Scientist: How does a small protein grip a site where greasy side chains sit among charged groups and exposed backbone? The target is a helix-turn-helix protein from Paraburkholderia, and the binder is a 94-residue minibinder.

Target: MRDVNETIGARIRRLRKEKNMTLSSVGARIRMHTSYVGQVERNEHEPGLMMAAELSKLFGVSLDYIAGLTDREQNPYVKRSSA

Starting binder: SASYREAQIELLSLAAALAFGELTPEEAREAIKELLKNPKMRELLKKIVKNGAAEVIAYAEKKLGSLAKSPEEKQKIIDRIQDLVDEIKKILNQ

Modelled complex:
């Protein structure tokens, strides 16, 4: 669900809840303290680029969506890299 | 109408993809050409070029304010926005 005035923290919280994950499970997956993930969700701290990248991978949404640059969950210009 | 804001968002998505290494400059150029095929998007992108990158950058800075602890990362995205506006201008003048 898109919210025009959704903060980055609220966006992260919504994405976490859509995946049925706890704060501690997100923290474990992205290698950050549970309390820090909570602080980011409450907009008490801003995620850095590294955290945004890990959350992007975890939630399956684009990094620019996590960073708050767009309201679109997928970046249509990002292609899968060949291995 | 599919709005000026939507055109700004297309540019921001491209800029982010470039800044984060998800897209090459050549791929970004091709994406711009594809966007310019849509007459409505073409007119909106022409407006952005005419007004300059400052409005898109101001919007990006407003959104990137939540990343205040990473001025270098913010600047990378801002630089890519300027590069994209310059590239669109170049294509439109050809």

Colleague: It has to cover the nonpolar surface while giving any polar groups it buries a partner. Every structure and outcome here is computed, with binding judged from modelled interfaces rather than measured.

Scientist: The first round makes A16R in the binder's helix 1, L23M in the following loop and I77L in helix 5. What happens?

Colleague: The set is predicted to be harmful. Originally these residues rest against the target's D64, Y77 and L69, respectively. Arginine might seem a partner for that aspartate, but the variant has no reliable placement, so its contacts are unknown.

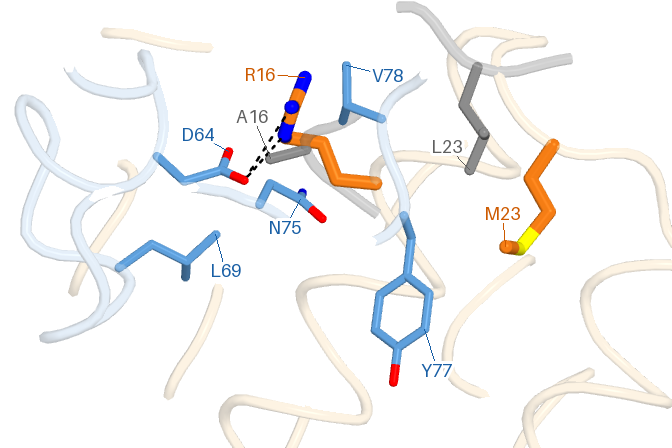
A16R and L23M near target D64, Y77 and V78, with old side chains gray, new ones orange and target residues blue. These views use one predicted model apiece and draw its polar contacts as dashes; the text goes by what most predictions agree on, which may be fewer bonds.

Scientist: What about S13K in helix 1, with S66E and L67I in helix 4?

Colleague: That scores below the start, with an uncertain pose. Binder S13 hydrogen-bonds to target D64, R72 and N75, an arrangement a long lysine may not reproduce. Binder L67 also lies against target P47, so the blame could be shared.

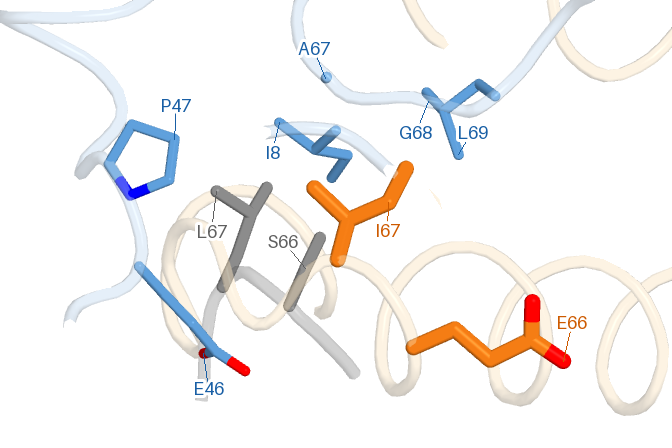
L67I and S66E overlaid on the earlier pose, near target I8, E46 and P47.

Scientist: And E10R with A17V, both in helix 1?

Colleague: The pair is computed to be unfavorable, and no dependable complex emerges. Binder E10 forms a salt bridge with target R72, so arginine would plausibly swap attraction for repulsion. Binder A17 only grazes the target.

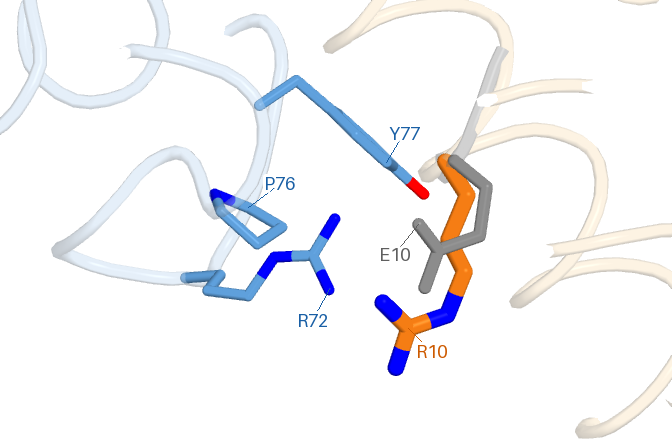
E10R overlaid on the earlier pose, near target R72 and Y77.

Scientist: Suppose the side chains shrink, with E10A and L23A?

Colleague: That variant is predicted to bind more weakly. Its pose is unresolved, but alanines could neither keep the salt bridge to target R72 nor cover as much of target Y77.

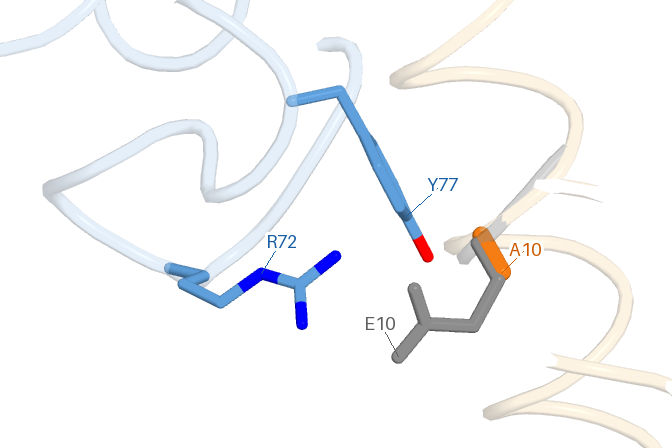
E10A overlaid on the earlier pose, beside target R72 and Y77.

Scientist: How do E10W and L67V fare?

Colleague: They are predicted to be harmful, again without a trustworthy pose. Tryptophan has no charge to offer target R72, and valine has less reach than leucine toward target P47. Either could matter.

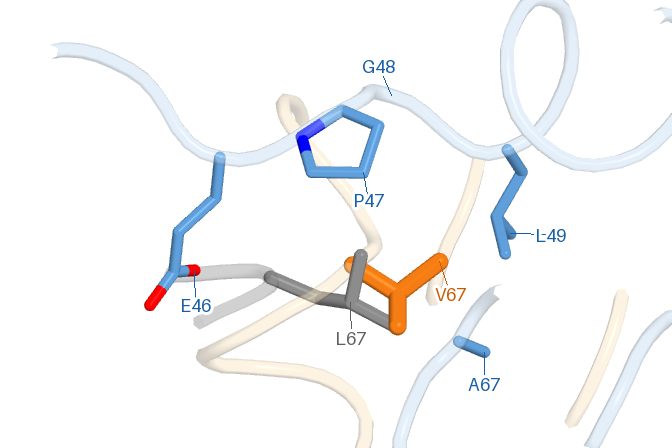
L67V near target E46, P47 and L49.

Scientist: Next, L14S in helix 1 and E73M in helix 5?

Colleague: They score below the start, and the placement is unclear. Binder L14 leans on target Y77, while binder E73 hydrogen-bonds to the backbone of target L49. Serine probably gives up packing, and methionine is a poor substitute for a carboxylate.

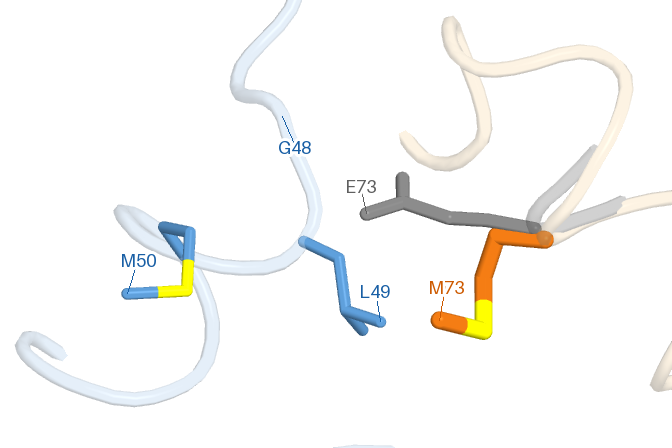
E73M overlaid on the earlier pose, near target G48, L49 and M50.

Scientist: What about F20Y in helix 1 with L67M?

Colleague: That is predicted to bind much more tightly, and becomes the working design. The pose shifts. The ring at binder position 20 keeps target L49 and L63 and adds M50 and A53. Where leucine met target E46 and P47, methionine also reaches I8, L49 and A67, and its backbone hydrogen bond moves from E46 to L49. Binder E22 gains hydrogen bonds to target S56 and L63, while binder S13 loses those to R72 and N75. Broader nonpolar burial probably outweighs the losses, though neither replacement is tested alone.

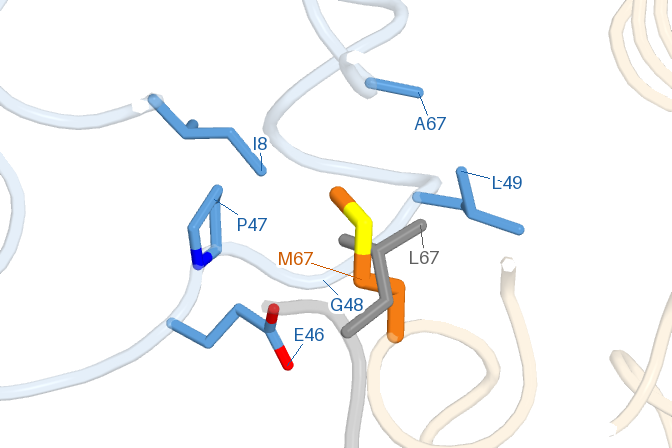
L67M among target I8, E46, P47, L49 and A67.

Scientist: Then Y20F, with E22Q and L23I in the adjoining loop?

Colleague: This scores above the working design and takes its place. Phenylalanine touches the same target residues as tyrosine, suggesting the hydroxyl is dispensable. Binder Q22 keeps the hydrogen bond to target S56, adds packing on A53 and K57, and trades a salt bridge with R80 for a backbone hydrogen bond. Binder I23 stays against target V78. The credit cannot be divided.

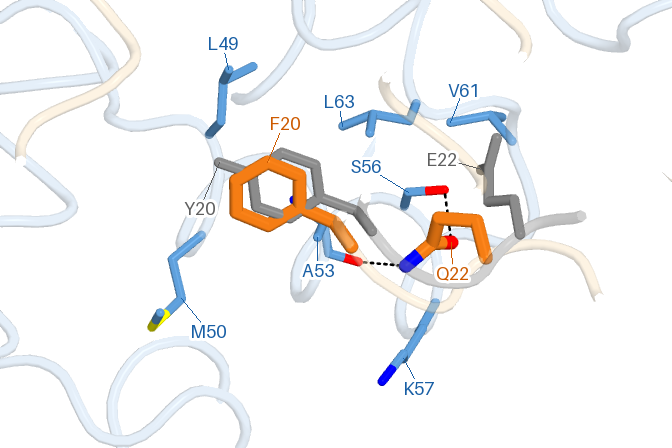
E22Q and Y20F near target L49, M50, A53, S56, K57 and L63.

Scientist: How about L35I in helix 2 and L64M in helix 4?

Colleague: They are computed to be strongly unfavorable. Yet binder position 35 still meets target Y77, and position 64 still meets L49 and L69. Binder Q22 slips off target A53, but the contacts hardly explain so large a drop.

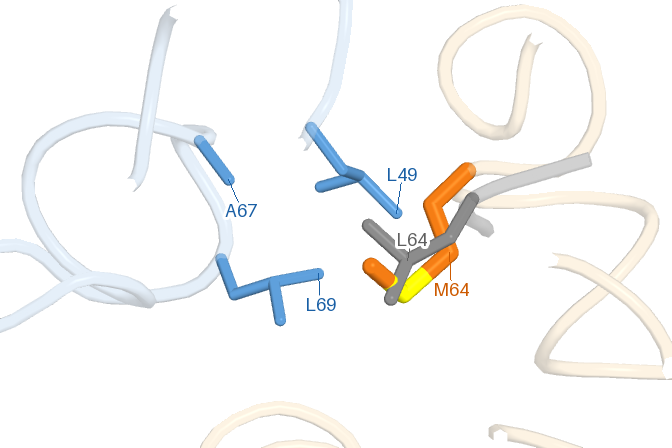
L64M beside target L49, A67 and L69.

Scientist: And E10L, L64Y and, in helix 2, A31G?

Colleague: These score far below the working design, with no credible pose. Leucine cannot pair with target R72, and tyrosine may crowd L49 and L69. Glycine removes the methyl resting on target Y77 and V78, and could loosen the helix.

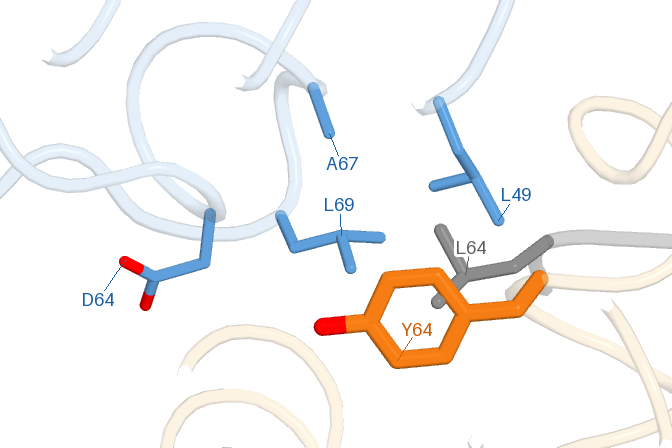
L64Y near target L49, A67 and L69.

Scientist: What do Q22E, M67S and, in the loop after helix 4, A68V do?

Colleague: They are predicted to be very harmful. The pose moves, and binder S67 hydrogen-bonds to target E46 but lacks methionine's contacts with P47, L49 and A67. Binder V68 touches target A67, while E22 loses the bond to target S56 and F20 leaves M50 and A53. New hydrogen bonds apparently fail to repay the lost packing.

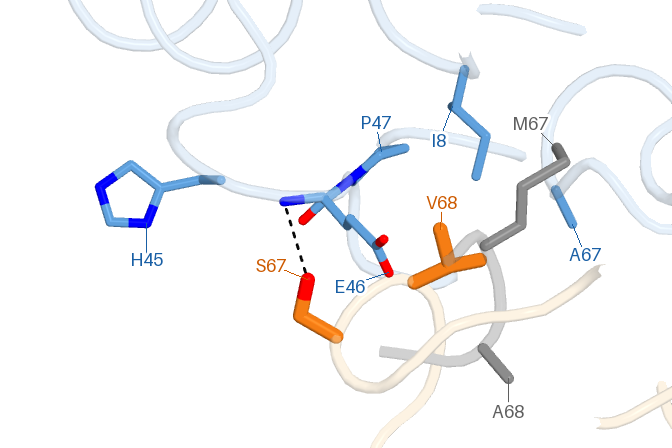
M67S and A68V near target E46, P47 and A67, with the old binder laid onto the new pose.

Scientist: Now A16I, I23L and M67F?

Colleague: The variant is predicted to bind far more weakly. Binder I16 gains packing on target L63, and L23 keeps V78. Binder F67 retains the backbone bond to target L49 and reaches I8, but loses E46 and P47. A rigid ring may fit less well than flexible methionine, though the other replacements could contribute.

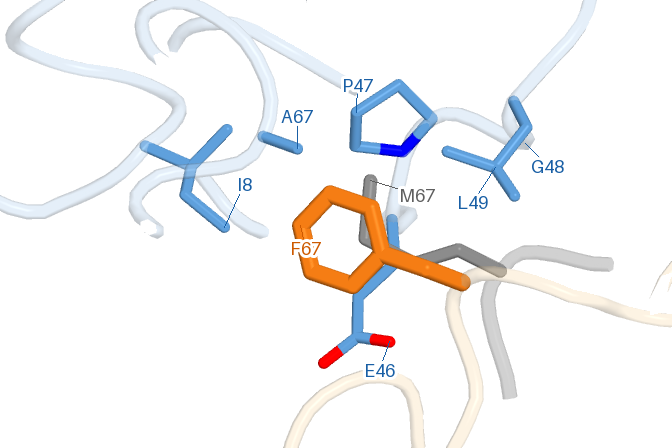
M67F among target I8, E46, P47, L49 and A67.

Scientist: What of E10K, L64A and S66D?

Colleague: They score far below the working design and leave the pose in doubt. Lysine would bring positive charge toward target R72, and alanine would reduce packing on L49 and L69. Aspartate would put negative charge where binder S66 hydrogen-bonds to target E46.

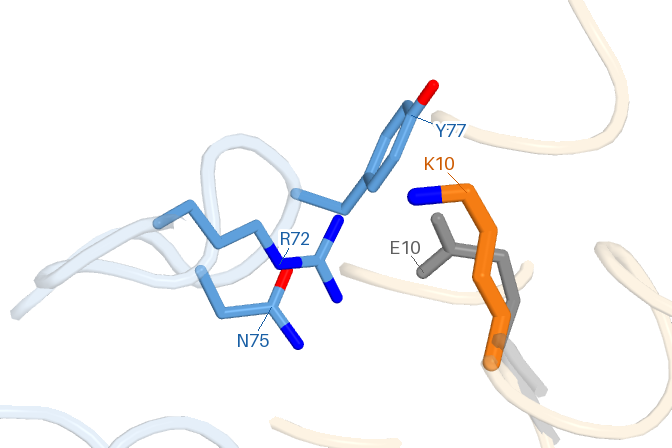
E10K overlaid on the earlier pose, near target R72, N75 and Y77.

Scientist: And A16L with A68V?

Colleague: This pair is predicted to be helpful, and is carried forward. Binder L16 settles against target L63, which alanine scarcely reached, while V68 only brushes target L49, as before. Binder I9 gains target L69 and M67 regains I8, although a few other contacts lapse. Filling space beside L63 is a plausible reason, but isoleucine made that contact in a losing round, so shape or accompanying changes seem to matter.

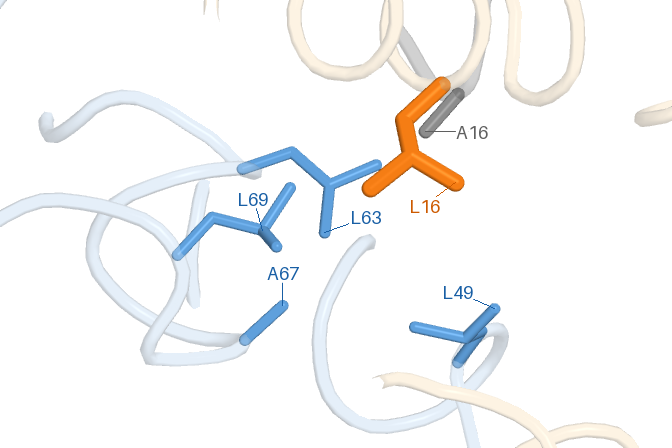
A16L near target L49, L63, A67 and L69.

Scientist: What about Q22L and L64Q?

Colleague: They are predicted to be harmless, scoring about level, so the working design stays. Binder L22 gives up the hydrogen bond to target S56 but gains packing on A53 and K57 and a backbone bond to R80, perhaps an even trade. Binder position 64 now makes only glancing contact with either side chain, which may explain the tolerance.

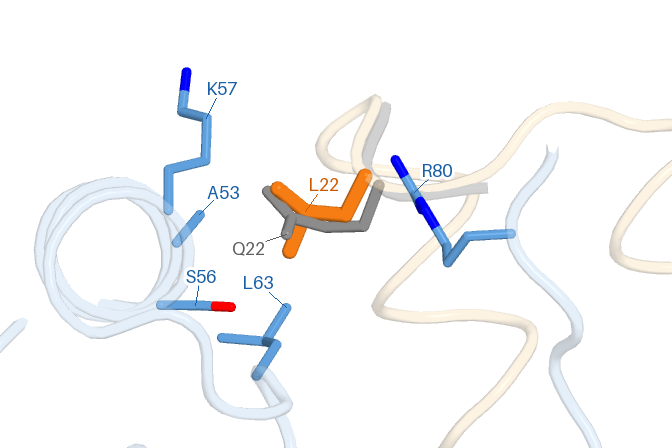
Q22L near target A53, S56, K57, L63 and R80.

Scientist: How do I9K, L16E and F20K, all in helix 1, fare?

Colleague: They are computed to be highly unfavorable, with no convincing pose. The original side chains cover target L69, L63 and the patch around L49 and M50. Burying charges there would probably cost too much in lost contact with water.

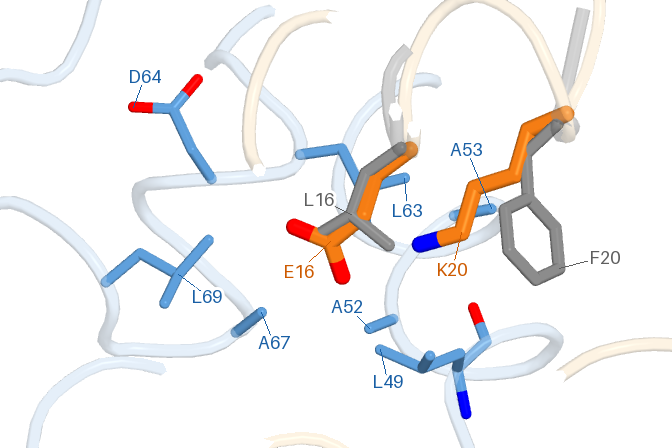
L16E and F20K overlaid on the earlier pose, near target L49, A53, L63 and D64.

Scientist: And L16Q with E73Q?

Colleague: That scores far below the working design, without a reliable placement. Binder E73 now only skims target L49 and M50, so I suspect the polar amide replacing leucine against target L63, though this round cannot separate the two.

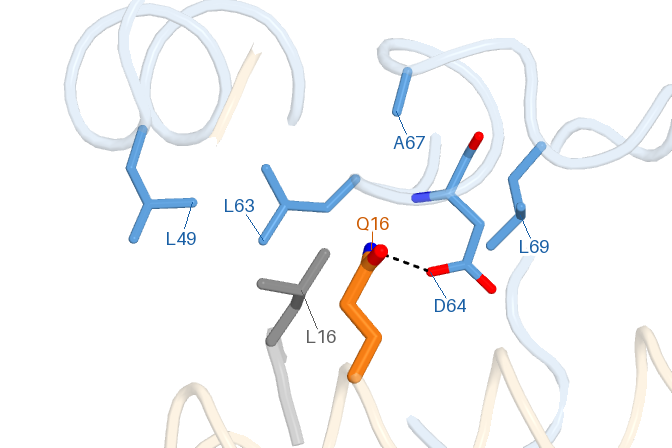
L16Q near target L49, L63 and D64.

Scientist: Which design comes out best overall?

Colleague: The one carrying A16L, E22Q, L23I, L67M and A68V. It has a confidently modelled interface and is predicted to bind much more tightly than the start.

Final binder: SASYREAQIELLSLALALAFGQITPEEAREAIKELLKNPKMRELLKKIVKNGAAEVIAYAEKKLGSMVKSPEEKQKIIDRIQDLVDEIKKILNQ

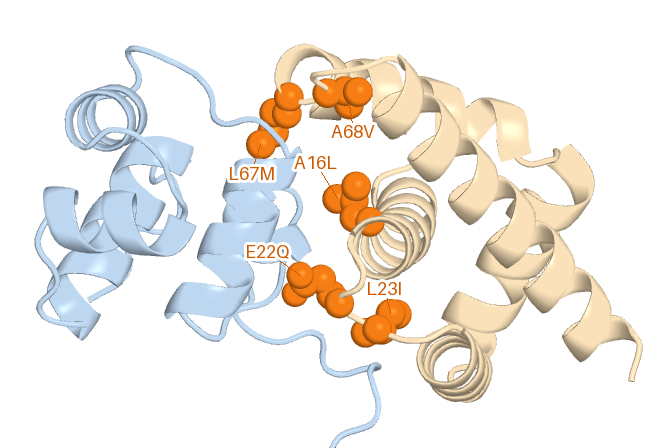
The final complex, with the target pale blue, the binder pale orange and side chains that differ from the start as orange spheres.

Scientist: So what does this target want from a binder?

Colleague: The predictions favor broad nonpolar coverage. An aromatic ring at binder position 20 spans target L49, M50, A53 and L63, and leucine at 16 adds to the packing on L63. Methionine at 67 lies across target I8, P47, L49 and A67, with its backbone bonded to L49. Binder I9 and L12 cover target L69, while I23, A31 and L35 cover the Y77 and V78 loop.

Among polar contacts, they favor glutamate at binder position 10 opposite target R72, since every round replacing it loses ground. Binder S66 supplies a hydrogen bond to target E46. Position 22 appears more forgiving, taking glutamine or, alongside L64Q, leucine.

They disfavor variants with charged or polar side chains at binder position 16, lysines at 9 and 20, or serine or phenylalanine in place of M67. Every round combines replacements, so these preferences for individual positions remain inferences.